The target is a DUF2829 domain-containing protein from Bacillales.

Target sequence: METVEYELCEKCEQAMVDAGVVGLTTEEMKEQQAEFDFGMAISFLKEGEKVARKGWNGKGMWIYLVRGTNIPKSNLRNEAALQIADSPLETVQINSHIDMKAADGSIVIGWLASQTDMLAEDWVLV

Starting binder: MSEIVELVIDYLEEKFPDNPEMQKILKKIKTMDIDEIIEYIKRIKDKVSAEIGWALSNLLKLLKKQ

The predicted pose of the binder on its target:
Amino acid sequence: METVEYELCEKCEQAMVDAGVVGLTTEEMKEQQAEFDFGMAISFLKEGEKVARKGWNGKGMWIYLVRGTNIPKSNLRNEAALQIADSPLETVQINSHIDMKAADGSIVIGWLASQTDMLAEDWVLV
Amino acid sequence: MSEIVELVIDYLEEKFPDNPEMQKILKKIKTMDIDEIIEYIKRIKDKVSAEIGWALSNLLKLLKKQ
């Protein structure tokens, strides 16, 4: 094998590797489990995607954004309704928040990111 | 512009052929030198869709190695 040919092929091979990791469609990111940082995870959450740490893989765990809304006070149920029963306002604001679908199928309302989660670079699309 | 960067830009053009955000960005980038491209991407990567933003962030990493 000629050294000149090898050097030219290596440069071309590196460019193809770089191109293959630079841009993927969302479907390809899901299929390939492309990893990204928490900033990108937030961006995807804001677009309605589900995201997870790669270490949550296979456990059926992910987080998603729940957009805030204003609802009539009469639409509140359970303990929340009790807290605002005496409010003079006709509506109540429900703020945007992030929930977790937990591995056991339950929903954790108001998922809290640890510093480890915020600094992680193994976030993936589900 | 290095040969590697040009190949990656051409690849992105073909990867997202019907994406108007990406096509507009890549067309503009082709008129710039590396330093101009870096500053441009920094300004816009958080203003595009997450799909395109991720690709631009990766391109930015590649450019900073040049």

All structures and outcomes here are computed rather than measured, with each change judged by how a model rates the predicted interface.

What happens when the binder's fourth helix takes A55L and N58F together? The variant ranks far lower. A55 only grazed target V22 and G23, while N58 hydrogen-bonded to the backbone of target V21 and V22. Phenylalanine cannot make those bonds, which may matter, but the model finds no reliable placement for the binder, and either change could be responsible.

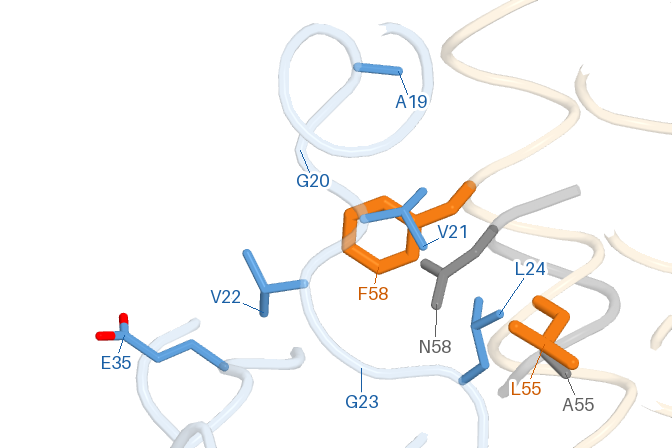
N58F and A55L near target V21, V22, G23 and L24, with old side chains in gray, new ones in orange and target residues in blue. Only one of the repeated predictions is pictured each time, with dashes for its possible hydrogen bonds; the discussion ignores those that don't recur across predictions.

How about A50K with A55N, on the same helix? This pair also falls far below the start. Binder A50 rested against target S43 and F44, with a backbone hydrogen bond to E47. A long lysine may not fit there, though with the binding mode now uncertain, its effect cannot be separated from the asparagine's.

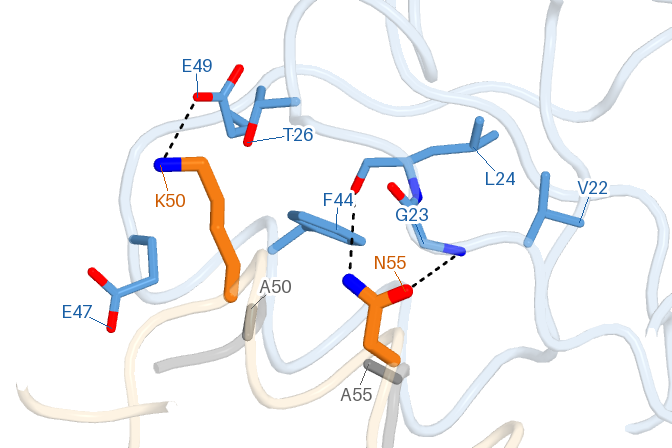
A50K and A55N with target V22, G23, L24, F44 and E47.

What do the smaller side chains of L7T and A50G do? The design ranks much lower and has no dependable pose. L7, in the binder's first helix, had no consistent target contact. Glycine removes the methyl group that met target S43 and F44 and tends to loosen helices, a plausible but unisolated cause.

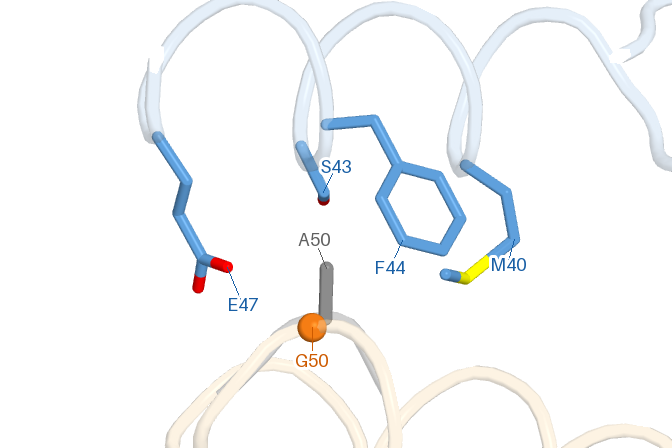
A50G, laid onto the earlier design's pose, with target M40, S43, F44 and E47.

And the larger side chains of L12F and A50L? The ranking again drops steeply. Position 12, in the first helix, moves from target V22 to V21, while L50 lies against target S43, F44 and E47 without the backbone bond. Binder Y11 and W54 gain contacts, but F16 loses target T25 and E51 loses a hydrogen bond to T26, suggesting that the binder has shifted.

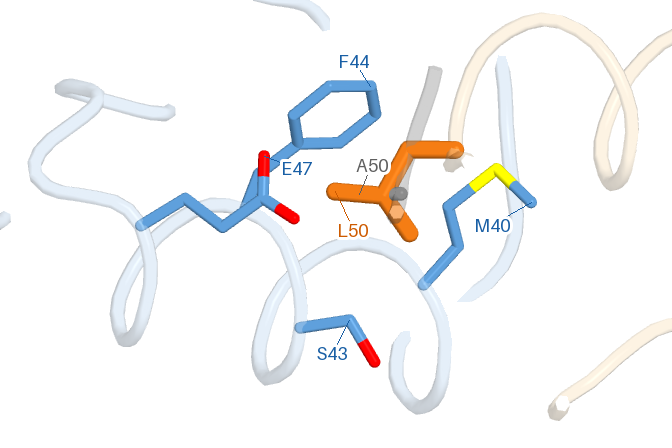
A50L beside target M40, S43, F44 and E47.

Does I4M, near the binder's N-terminus, make a difference? It ranks about level. Methionine settles against target A15, which isoleucine only brushed, but the closer contact brings no clear gain and the change is not kept.

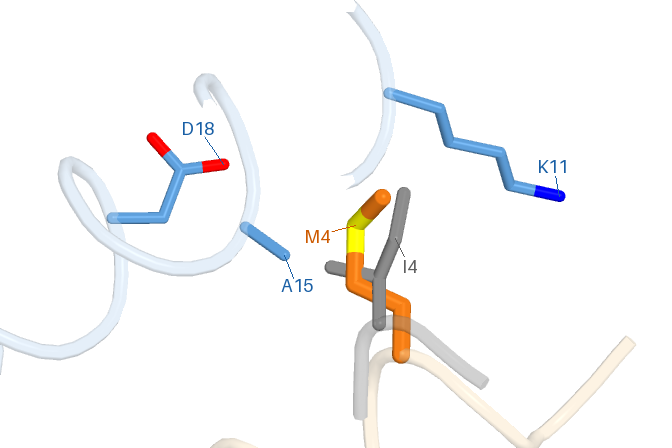
I4M with target K11, A15 and D18.

What comes of pairing D10N with W54F? The variant ranks far lower, with no trustworthy placement. Binder D10 had no regular target contact, whereas W54, in the fourth helix, spread across target G23, L24, M29, A34 and M40. A smaller ring may cover this largely hydrophobic patch less well, although D10N could contribute.

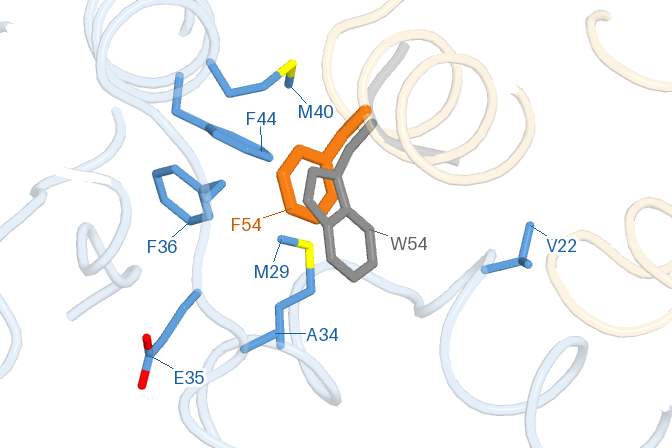
W54F, laid onto the earlier design's pose, with target M29, A34, F36 and M40.

How does A55N fare alone? It ranks higher and becomes the working design. Where alanine barely reached the target loop, asparagine hydrogen-bonds to the backbone of G23 and L24. Binder L62 also meets target A19, while N58 loses its bond to V22. An amide seems well suited to this loop's exposed backbone, and the earlier drop with A50K now points toward the lysine.

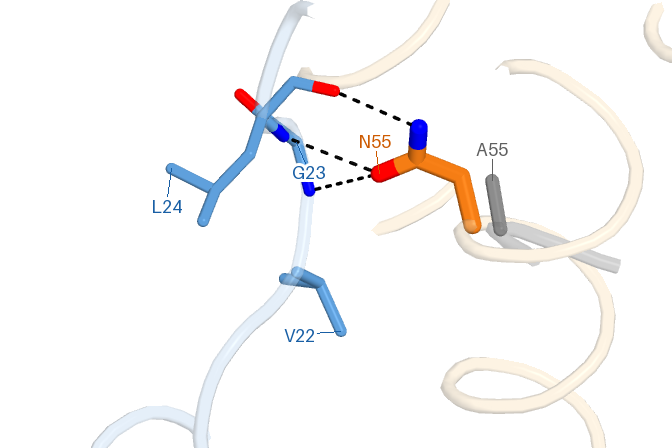
A55N beside target V22, G23 and L24.

What if E14F and G53P are added? The result ranks far below the working design. F14, in the first helix, touches target C9, where glutamate had no lasting contact, and P53 presses on target M40, which glycine only skimmed. Those contacts don't explain the drop, though proline may distort the fourth helix.

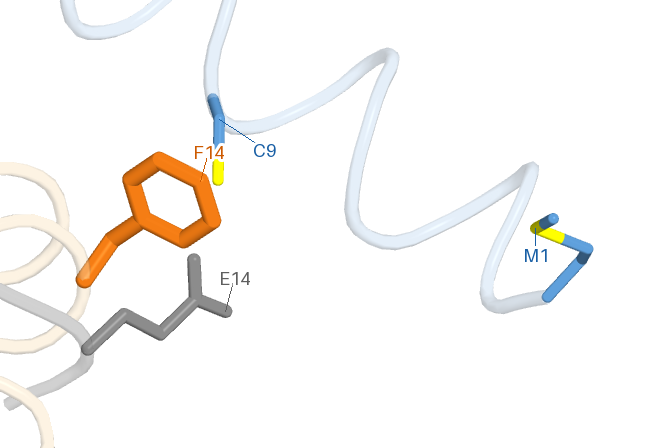
E14F with target M1 and C9.

What does A50L do as a single change? It ranks much lower, and the model cannot place the binder with confidence. Alanine fitted against target S43 and F44 while letting its backbone reach E47, and leucine is probably too bulky for that close approach.

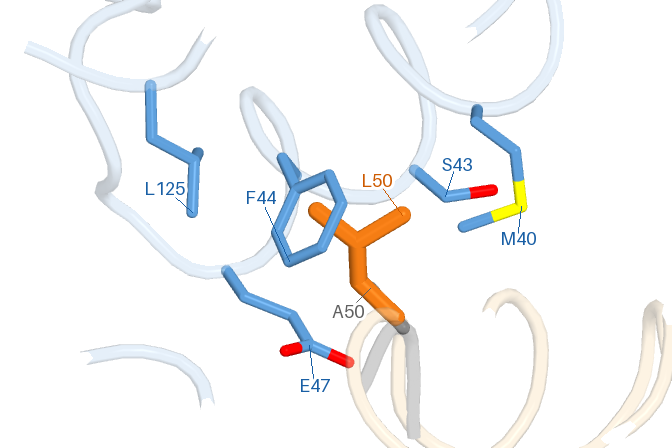
A50L, laid onto the earlier design's pose, with target M40, S43, F44 and E47.

And A50V? Valine also ranks far lower and leaves the pose unresolved. It is smaller than leucine but branches right beside the backbone, so the space by target S43 and F44 appears to allow little beyond a methyl group.

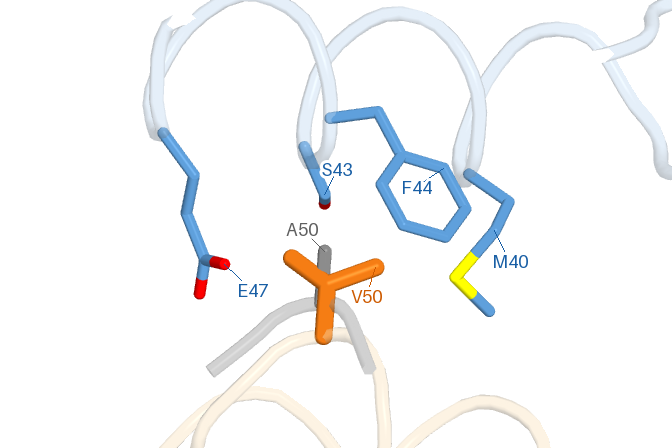
A50V with target M40, S43, F44 and E47.

Does the charge reversal K42E, in the binder's third helix, matter? The ranking hardly moves. Neither side chain keeps contact with the target, and although binder N58 slips away from target V21, the working design stays as it is.

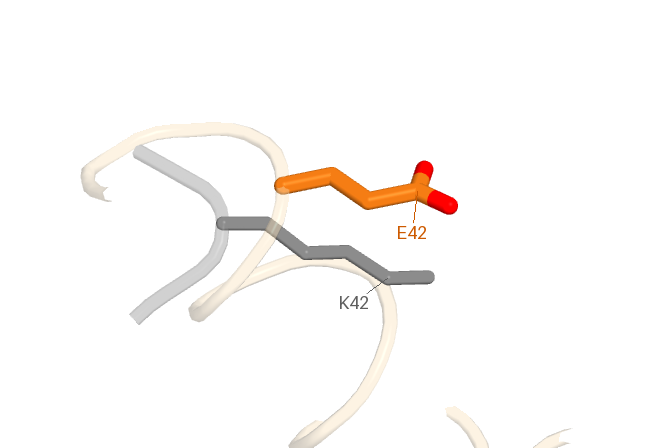
K42E, with no target residue close enough to be drawn.

What about F16N with W54I? Together they rank far lower, and no convincing pose emerges. F16, in a binder loop, lay along target G23, L24 and T25, and W54 covered target M29, A34, F36 and M40. Losing both aromatic rings probably strips away too much packing, but their shares are unknown.

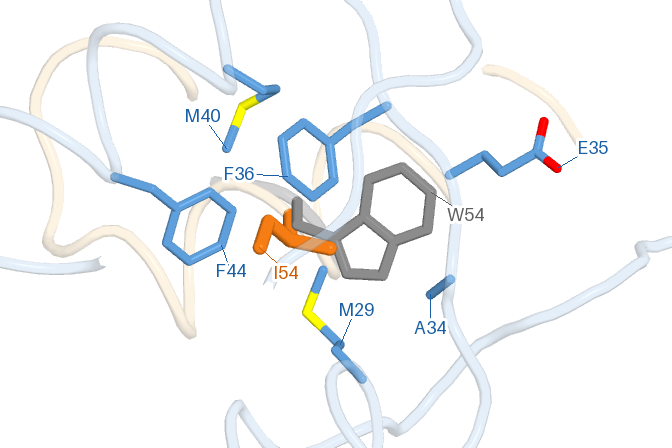
W54I, laid onto the earlier design's pose, with target M29, A34, F36 and M40.

How does L62Y, late in the fourth helix, compare? It comes out roughly even and is not carried forward. Tyrosine keeps leucine's contact with target A19 and adds V21, but binder I4 loses target A15 and N58 loses V21, perhaps offsetting the gain.

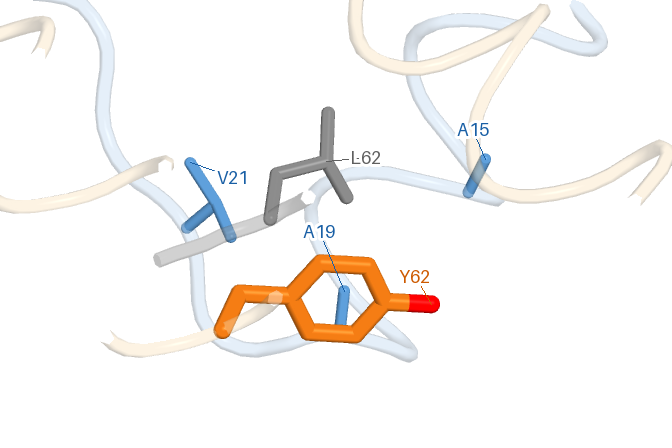
L62Y with target A15, A19 and V21.

What happens with G53K and L62M? This variant ranks higher, and both changes join the working design. Unlike glycine, K53 lies firmly against target M40 and hydrogen-bonds to S43, a natural use of lysine's greasy stem and polar tip. M62 touches target V21 as well as A19. Binder N58 regains its bond to target V22, while I4 loses A15. Either change, or both, could account for the rise.

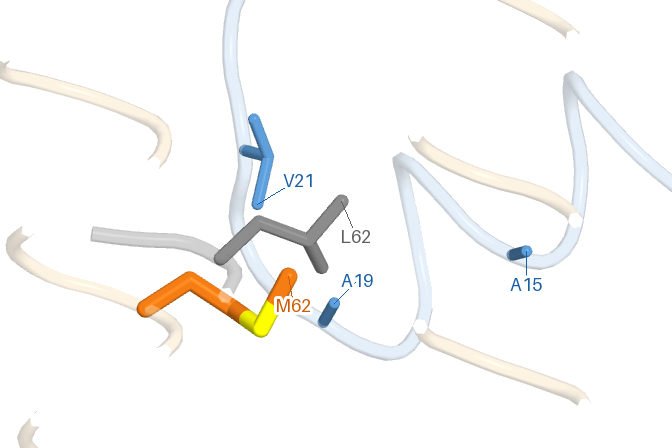
L62M with target A15, A19 and V21.

What do L12F and E14K do in the first helix? They rank higher, and both are kept. Leucine only brushed target M16 and G23, whereas F12 sits snugly against M16, V21 and G23. E14 lay near target E5, a like charge, so K14 may relieve repulsion, though it only grazes target C9. Binder I4 also gains target D18 and A19. The credit cannot be divided, but L12F's earlier drop now looks more like the work of its partner, A50L.

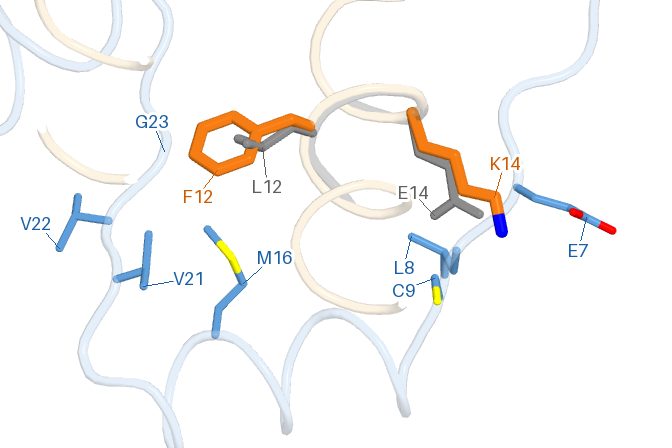
L12F and E14K with target C9, M16, V21 and G23.

What is the effect of W54Y? The ranking is essentially unchanged, so tryptophan stays. Tyrosine keeps the contacts with target L24, M29 and M40 and trades A34 for F36, suggesting that another large aromatic ring can serve here.

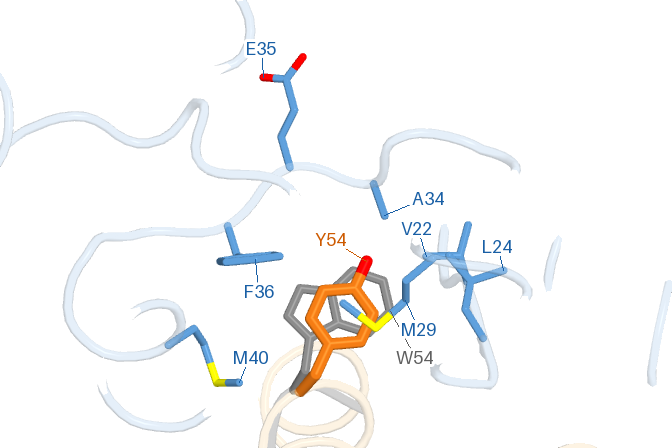
W54Y with target L24, M29, A34, F36 and M40.

The best design carries L12F, E14K, G53K, A55N and L62M. It ranks far above the start, and its interface is predicted with confidence.

Final binder: MSEIVELVIDYFEKKFPDNPEMQKILKKIKTMDIDEIIEYIKRIKDKVSAEIKWNLSNLLKMLKKQ

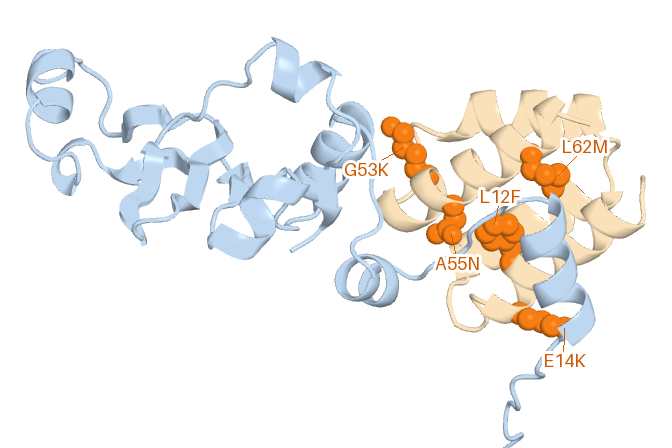
The final complex, with the target in pale blue, the binder in pale orange and side chains that differ from the start as orange spheres.

The predictions favor a fourth helix that fits closely against this target. Position 50 should stay alanine beside target S43 and F44, and position 54 suits tryptophan or tyrosine over target L24, M29 and M40. Polar side chains hold the neighboring stretch: binder E51 bonds to target T26, and N55 and N58 to the backbone of target L24 and V22. Of the kept changes, only A55N shows a gain on its own. K53 and M62 are favored as a pair, reaching target M40 and S43, and V21, respectively.

The first helix supplies a hydrophobic face, with I4, L7, V8, Y11 and F12 along the target from K11 to G23. Binder K15 forms a salt bridge with target E28, F16 covers target L24 and T25, and K14, favored alongside F12, avoids an acid near target E5.

The clearest thing to avoid is a larger side chain at binder position 50. Glycine there, proline at 53, phenylalanine or isoleucine at 54, and losing F16 or N58 are also suspect, though each was seen only alongside another change. Extra contact alone, as with I4M or L62Y, need not improve predicted binding.